Client: The target is a CSD domain-containing protein from Rubrivirga.

Target sequence: MIKGTITQFDARRGTGFVRHHRGDHGIPFSLRHAADHDLAHGDAVEFTVRGGKAGVAAHGVRRVRATS

Starting nanobody, numbered sequentially: QVQLQESGGGLVQAGGSLRLSCAASGRYFEYLTIGWFRQAPGKEREFVAAIRILDGSTKYVDSVKGRFTISRDNSKNTVYLEMNSLKPEDTAVYYCGAGWYEPVISRDPSDYDYWGQGTQVTVSS

Here is the predicted structure of the unmutated complex.
């Protein structure tokens, strides 16, 4: 899993972008492929990157939670 | 999608050096792992070295440790394989492959989704 931040989020469409701090580009994601659905701009998250026929997308997006 | 192009192969005497380049196209270079593989006639493609672009982590096959160095230039979307102290047994077609970020860099060519055309390296005795 890559650690990063949600840099854009459209709650109506259920889509957004995630980016690692060393990354130059935000990777698109959809809540349809996310592990958490209560995501917002600025959330610290972890994710994987997948390529395919529909293009590059982040999958398994979930909020990183501190212990306790 | 990712497209890869190798360059820098050629003929060199044993003990010599070559530097291979793998130029990557595409928007998400920083999220790639780029690896070098080689294939001699009659043999399967074997892992040589790889670099995870996001954090610069590297992995090498034991037979090239201390002789080969993999590096990246993010401003040019390019990965280099600097090969020193070359031996005749290094003779092969060298391929660069790319896959997406994984926690452990894979030595398995089936984990790499994108490939270049290959560049010939010939080391004469």
């Amino acid at each position: 899993m890559i650690k990063g931040t949600i840099t854009q989020f459209d709650a109506r469409r259920g889509t957004g972008f995630v980016r690692h701090h060393r990354g130059d580009h935000g990777i698109p994601f959809s809540l349809r492929h996310a592990a958490d659905h209560d995501l917002a701009h600025g959330d610290a998250v972890e994710f994987t990157v997948r390529g395919g026929k529909a293009g590059v997308a982040a999958h398994g997006v979930r909020r990183v939670r501190a212990t306790s | 999608q990712v497209q890869l192009q190798e360059s820098g192969g050629g003929l060199v005497q044993a003990g010599g050096s070559l530097r291979l380049s793998c130029a990557a196209s595409g928007r998400y270079f920083e999220y790639l792992t780029i690896g070098w593989f080689r294939q001699a006639p009659g043999k399967e493609r074997e892992f040589v070295a790889a670099i995870r672009i996001l954090d610069g982590s590297t992995k090498y096959v034991d037979s090239v440790k201390g002789r080969f160095t993999i590096s990246r230039d993010n401003s040019k979307n390019t990965v280099y394989l600097e090969m020193n102290s070359l031996k005749p047994e290094d003779t092969a077609v060298y391929y660069c492959g790319a896959g997406w970020y994984e926690p452990v860099i894979s030595r398995d060519p089936s984990d790499y989704d994108y490939w270049g055309q290959g560049t010939q390296v010939t080391v004469s005795s």

Consultant: All structures and outcomes here are model predictions, so experiments could tell a different story.

Client: What does Arg27→Gln/Leu54→Ser do to the nanobody?

Consultant: It scores far below the starting design, our incumbent. Originally, Arg27 in CDR1 rests on target His25 and hydrogen-bonds to it through its backbone, while Leu54 in CDR2 lies against target His20 and Arg22. Shorter side chains may cover these poorly, but the mutant has no reliable pose to check.

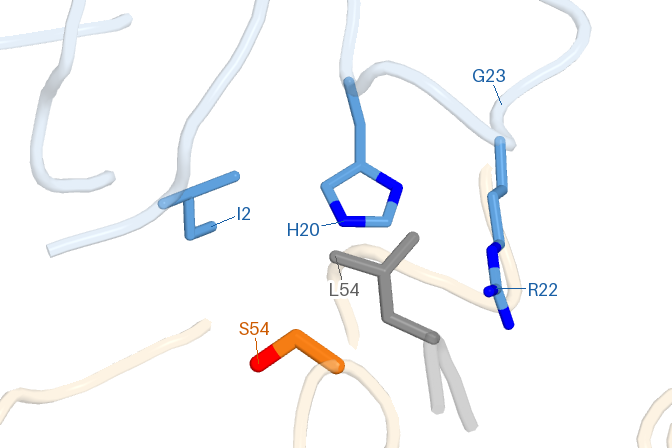
Leu54→Ser near target His20 and Arg22, with the old side chain gray, the new one orange and target residues blue. In every panel, a dashed line is a polar contact in that particular model; the text goes by what most predictions agree on, which may be fewer bonds.

Client: And Tyr31→Arg/Leu54→Asn?

Consultant: This falls far below the incumbent. Tyr31 in CDR1 touches target Ile2, His20 and Ile27 and hydrogen-bonds to the backbones of His20 and His25. Arginine probably suits that partly greasy site badly, though the pose is uncertain and Leu54 changes too.

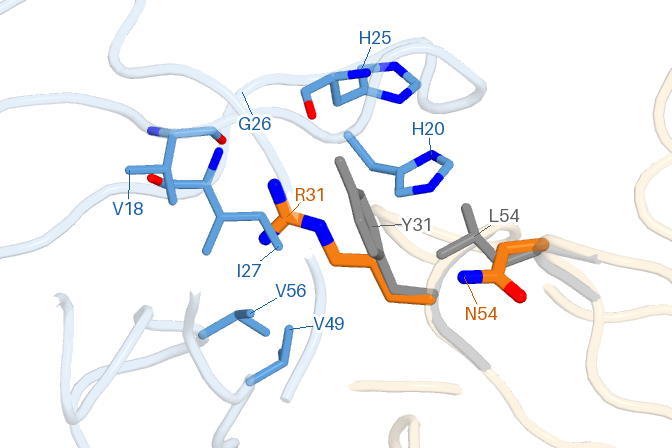
Tyr31→Arg/Leu54→Asn laid onto the earlier pose, near target His20, His25 and Ile27.

Client: What about Tyr28→Leu/Leu54→Tyr?

Consultant: The mutant scores far below the incumbent. The Tyr28 ring in CDR1 spans target His25, Ile27 and Val56. Leucine may be too small there, or tyrosine awkward at 54; no dependable pose emerges to tell us.

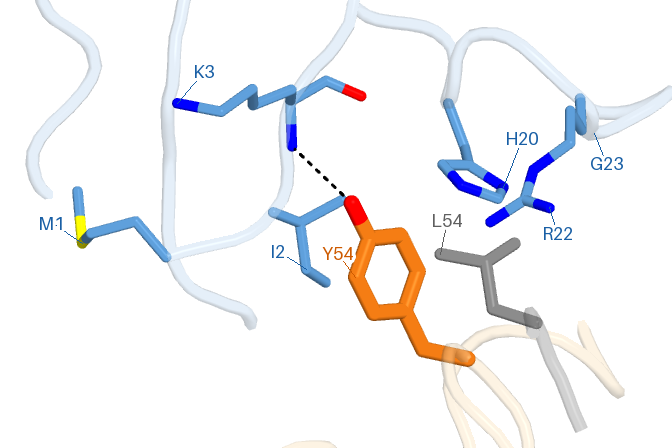
Leu54→Tyr near target Ile2, His20 and Arg22.

Client: How does Gly56→Asp/Pro103→Glu fare?

Consultant: It scores above the incumbent and replaces it, so both mutations carry forward. The contacts don't explain why: binder position 56 in CDR2 has no stable contact either way, and 103 in CDR3 only grazes target Met1 before and after.

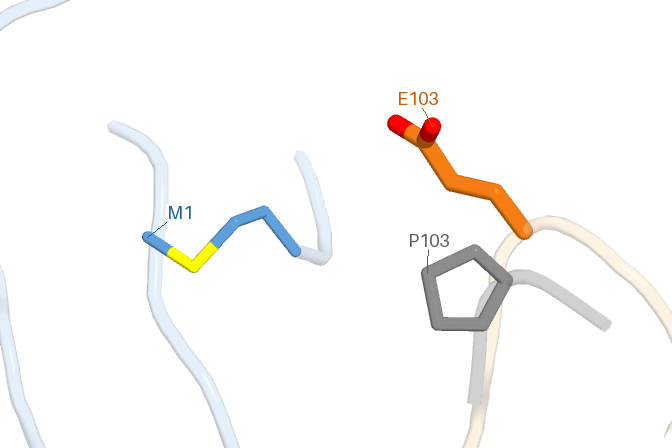
Pro103→Glu beside target Met1.

Client: And Thr33→Ile/Tyr101→Asp on top of that?

Consultant: That scores far above the incumbent and takes over, with both mutations kept. Position 33 in CDR1 makes no lasting contact before or after, and Asp101 in CDR3 touches target Ile2 as tyrosine did. The gains are next door: binder Glu102 hydrogen-bonds to the target's Met1 backbone, and Glu103 settles against Ile2. Glu103 also forms a salt bridge with target Lys3 in this design. Either mutation might help seat the loop.

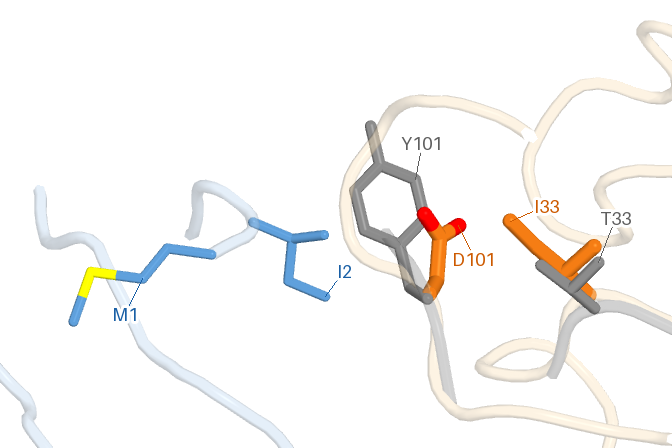
Thr33→Ile/Tyr101→Asp with target Met1 and Ile2.

Client: What happens with Glu30→Tyr/Leu54→Lys?

Consultant: The score drops far below the incumbent's. Glu30 in CDR1 lies along target Gly23, Asp24 and His25, hydrogen-bonding to His25 and to the backbone at 24 and 25. Tyrosine instead meets target His20, Arg22 and Gly23, while Lys54 trades leucine's packing for a backbone hydrogen bond to Arg22. The pose shifts, and the new contacts apparently don't repay the lost network.

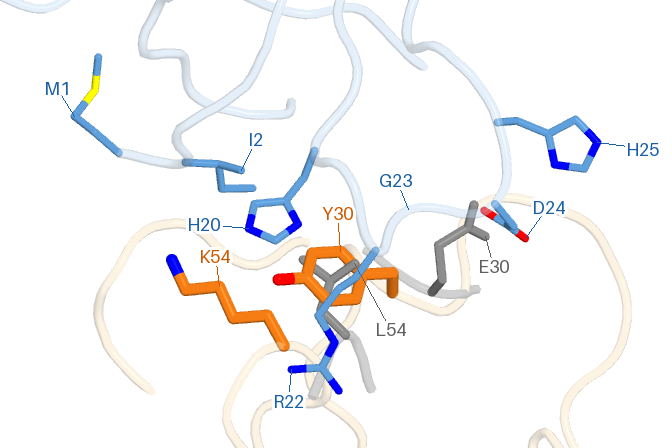
Glu30→Tyr/Leu54→Lys beside target His20, Arg22, Asp24 and His25.

Client: And Tyr31→Gln/Glu102→Gln?

Consultant: Far below the incumbent, with no trustworthy pose. Glutamine can hydrogen-bond but lacks the ring Tyr31 sets against target Ile2, His20 and Ile27. Neutralizing Glu102 may also weaken its bond to target Met1.

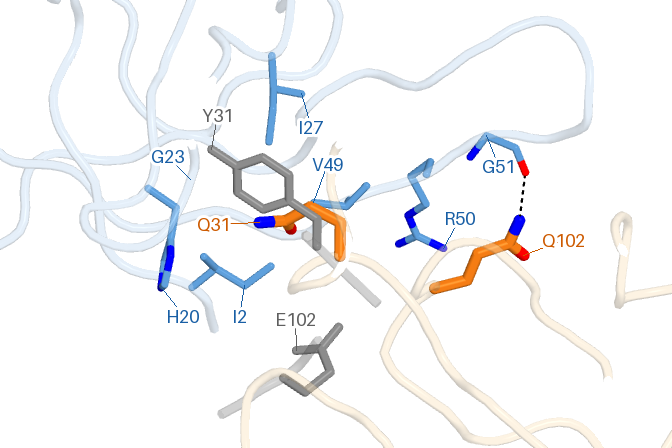
Tyr31→Gln/Glu102→Gln near target Ile2, His20 and Ile27.

Client: Where does Glu30→Leu/Leu54→Trp land?

Consultant: It lands below the incumbent. Leu30 abandons glutamate's hydrogen bonds and leans on target His20 and Arg22. Trp54 spreads over target Met1, Ile2, Lys3 and His20, but binder Arg27, Tyr31 and Glu102 each lose a hydrogen bond too. Broader packing seems not to make up for them.

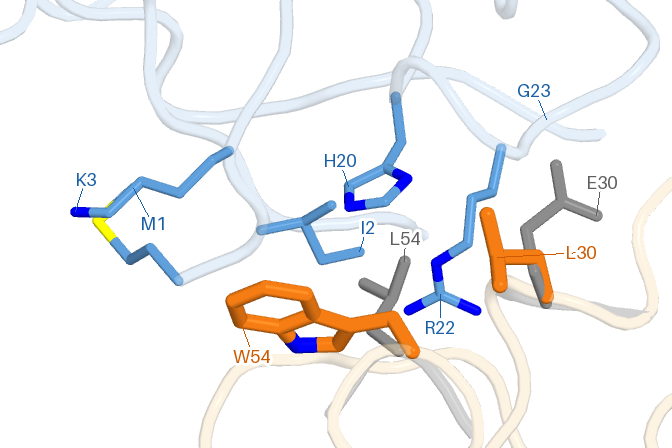
Glu30→Leu/Leu54→Trp near target Ile2, His20 and Arg22, with the old binder laid onto the new pose.

Client: How about Tyr28→Val/Glu30→Lys?

Consultant: It scores far below the incumbent, and its placement is unclear. Lysine might seem a better neighbor for target Asp24, but it cannot accept hydrogen bonds as Glu30 can. Valine also removes the ring covering target His25, Ile27 and Val56, so either could be responsible.

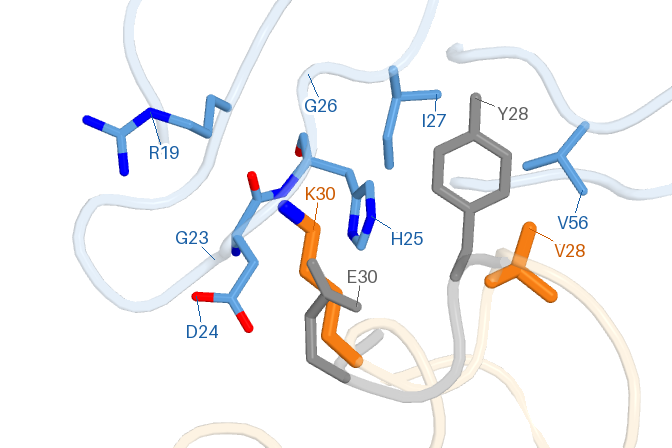
Tyr28→Val/Glu30→Lys laid onto the earlier pose, near target Asp24, His25 and Val56.

Client: And Asp101→Trp/Glu103→Pro?

Consultant: This pair ends up far below the incumbent. Trp101 adds target Met1 to the Ile2 contact, but Pro103 gives up both Ile2 and the Lys3 salt bridge. Binder Glu102 loses its hydrogen bond as well, suggesting that bulk cannot replace these polar links.

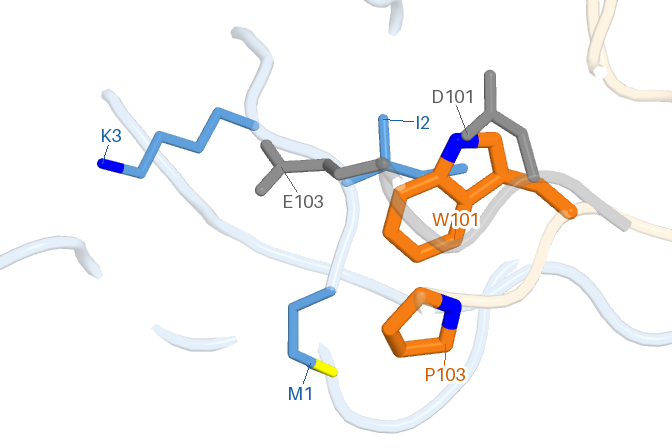
Asp101→Trp/Glu103→Pro beside target Met1, Ile2 and Lys3.

Client: What comes of Leu54→Met/Glu103→Asp?

Consultant: The mutant scores below the incumbent. Methionine keeps leucine's contacts with target His20 and Arg22. Aspartate, one carbon shorter than glutamate, loses the bridge to target Lys3 and only brushes Met1 and Ile2, so reach is the likelier problem.

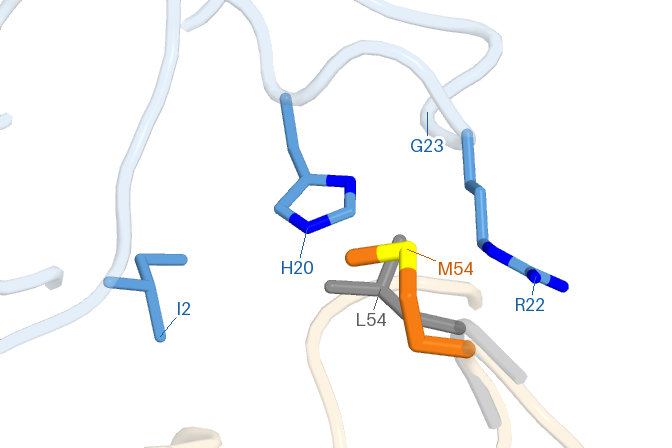
Leu54→Met near target His20 and Arg22.

Client: And Glu30→Ala/Asp55→Gln?

Consultant: Its score is far below the incumbent's. Ala30 retains only the contact with target Gly23, and Gln55 in CDR2 leaves target Arg22, where aspartate rested with a complementary charge. The pose moves, plausibly because both loops lose a foothold.

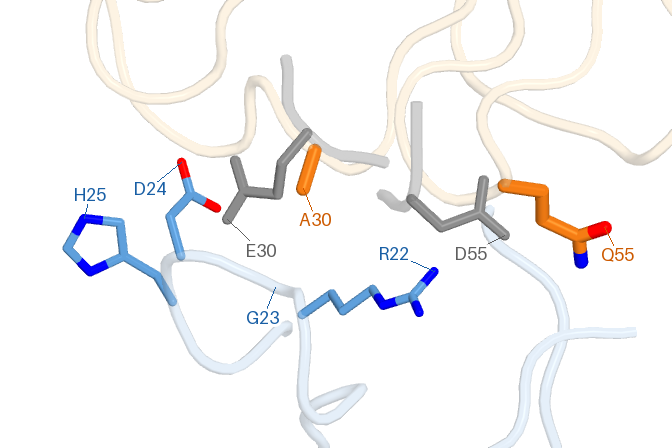
Glu30→Ala/Asp55→Gln beside target Arg22, Gly23 and His25.

Client: What about Glu30→Gln/Glu103→Leu?

Consultant: Far below the incumbent. Despite its similar shape, Gln30 makes none of glutamate's hydrogen bonds and sits against target Arg22 and Gly23. Leu103 touches target Met1 and Thr48 in place of Ile2 and Lys3. Either carboxylate, or both, may be needed.

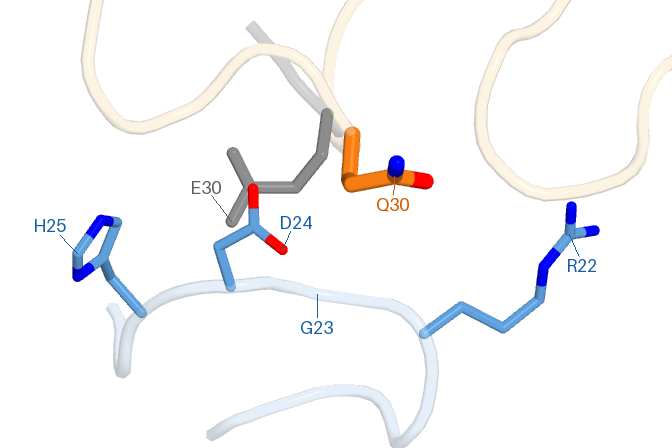
Glu30→Gln beside target Arg22, Gly23, Asp24 and His25.

Client: And reverting with Asp56→Gly/Glu103→Pro?

Consultant: The reversion scores far below the incumbent. Binder position 56 still has no stable contact, while Pro103 merely skims target Met1, losing Ile2 and Lys3. Binder Glu102's hydrogen bond goes too. That points toward position 103, though an indirect role for Asp56 remains possible.

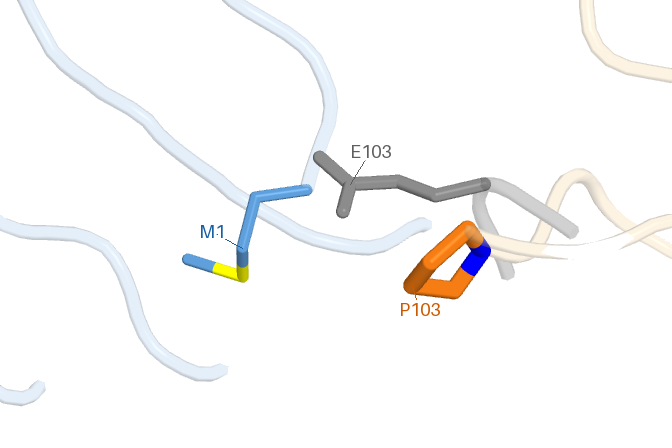
Glu103→Pro near target Met1, with the old binder laid onto the new pose.

Client: How does Tyr28→Asn/Asp101→Ser do?

Consultant: It comes in far below the incumbent. Ser101 still touches target Ile2, but Asn28 keeps only Val56 of tyrosine's three target partners. Binder Arg27 and Glu30 also stop packing against target His25, so the ring may help hold CDR1 in place.

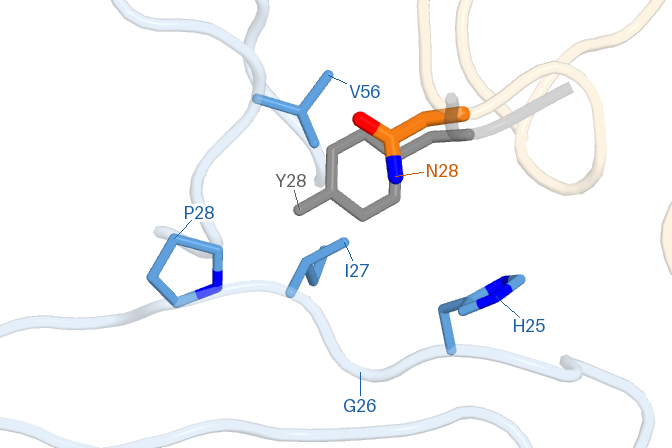
Tyr28→Asn near target His25, Ile27 and Val56.

Client: And Tyr31→Ala/Arg52→Asn?

Consultant: The result is far below the incumbent, without a credible pose. Arg52 in CDR2 only skirts target Ile2 and His20, so I suspect mainly the loss of Tyr31's ring and hydroxyl.

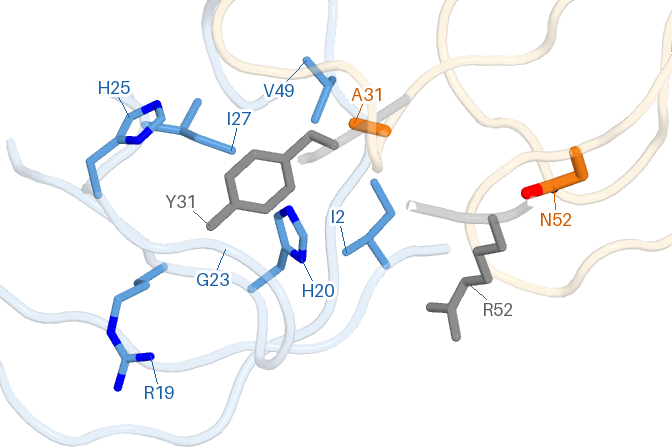
Tyr31→Ala/Arg52→Asn near target Ile2, His20 and Ile27.

Client: What does Tyr31→Leu/Leu54→Gln give?

Consultant: A score far below the incumbent's. Leu31 reaches target Ile2, Ile27 and Val49 but loses tyrosine's hydrogen bonds. Gln54 moves to target Ile2 and bonds to Arg22 through its backbone. The pose shifts and binder Arg27 and Glu30 each lose a hydrogen bond, hinting that hydrophobic contact alone is insufficient at 31.

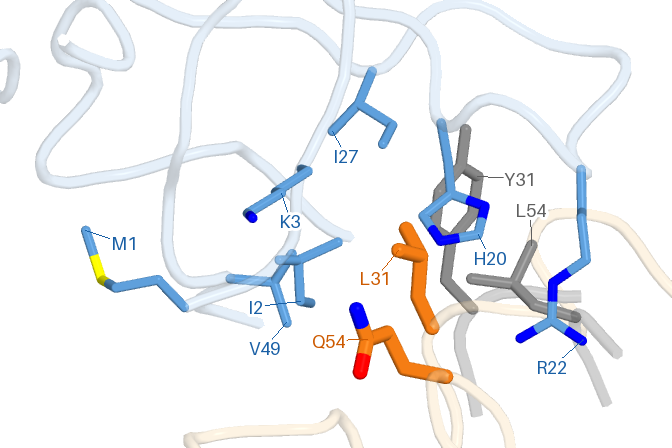
Tyr31→Leu/Leu54→Gln near target Ile2, His20, Arg22 and Ile27.

Client: And Tyr31→Gln/Trp100→His?

Consultant: This scores far below the incumbent, with its pose unresolved. Trp100 in CDR3 covers target Val49, Arg50 and Val56, which the smaller, more polar histidine may do poorly. Tyr31's ring is gone too, so the effects can't be separated.

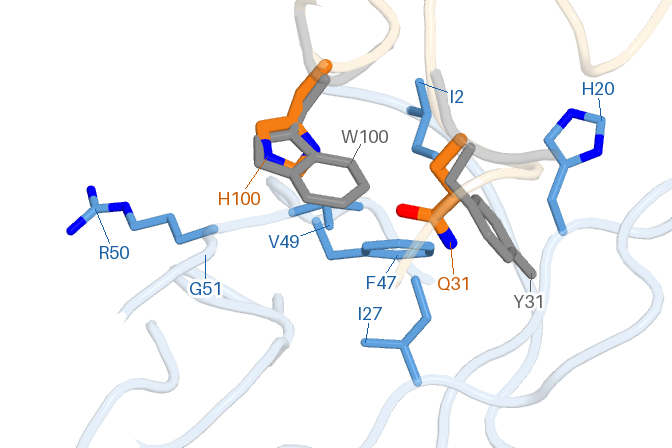
Tyr31→Gln/Trp100→His laid onto the earlier pose, near target Ile27, Val49 and Arg50.

Client: Which design is best overall?

Consultant: The one carrying Thr33→Ile/Gly56→Asp/Tyr101→Asp/Pro103→Glu. It scores far above the start, and its interface is predicted with confidence.

Final sequence: QVQLQESGGGLVQAGGSLRLSCAASGRYFEYLIIGWFRQAPGKEREFVAAIRILDDSTKYVDSVKGRFTISRDNSKNTVYLEMNSLKPEDTAVYYCGAGWDEEVISRDPSDYDYWGQGTQVTVSS

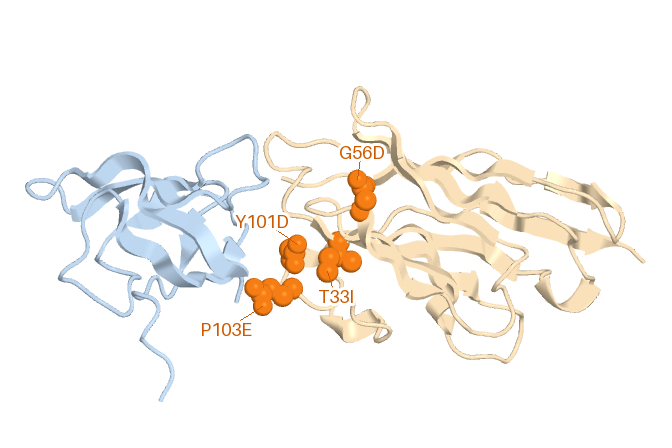
The final complex, with the target pale blue, the binder pale orange and side chains changed from the start as orange spheres.

Client: So what does this target want from a binder?

Consultant: Mutations came in pairs, so individual roles are inferences. The predictions favor aromatics at binder positions 28, 31 and 100: tyrosine over target His25, Ile27 and Val56, another tyrosine that packs against Ile2 and His20 while bonding to the backbone, and tryptophan over Val49, Arg50 and Val56. They favor Arg27 and Glu30 at target His25, despite nearby Asp24, and Leu54 and Asp55 at target Arg22.

In CDR3 they favor the acidic run of Asp101, Glu102 and Glu103 along the target's first residues, with 103 long enough to reach Lys3. Ile33 and Asp56 come along without steady contacts. They disfavor shrinking the aromatics, replacing Glu30, shortening or neutralizing Glu103, and adding bulk at the expense of hydrogen bonds.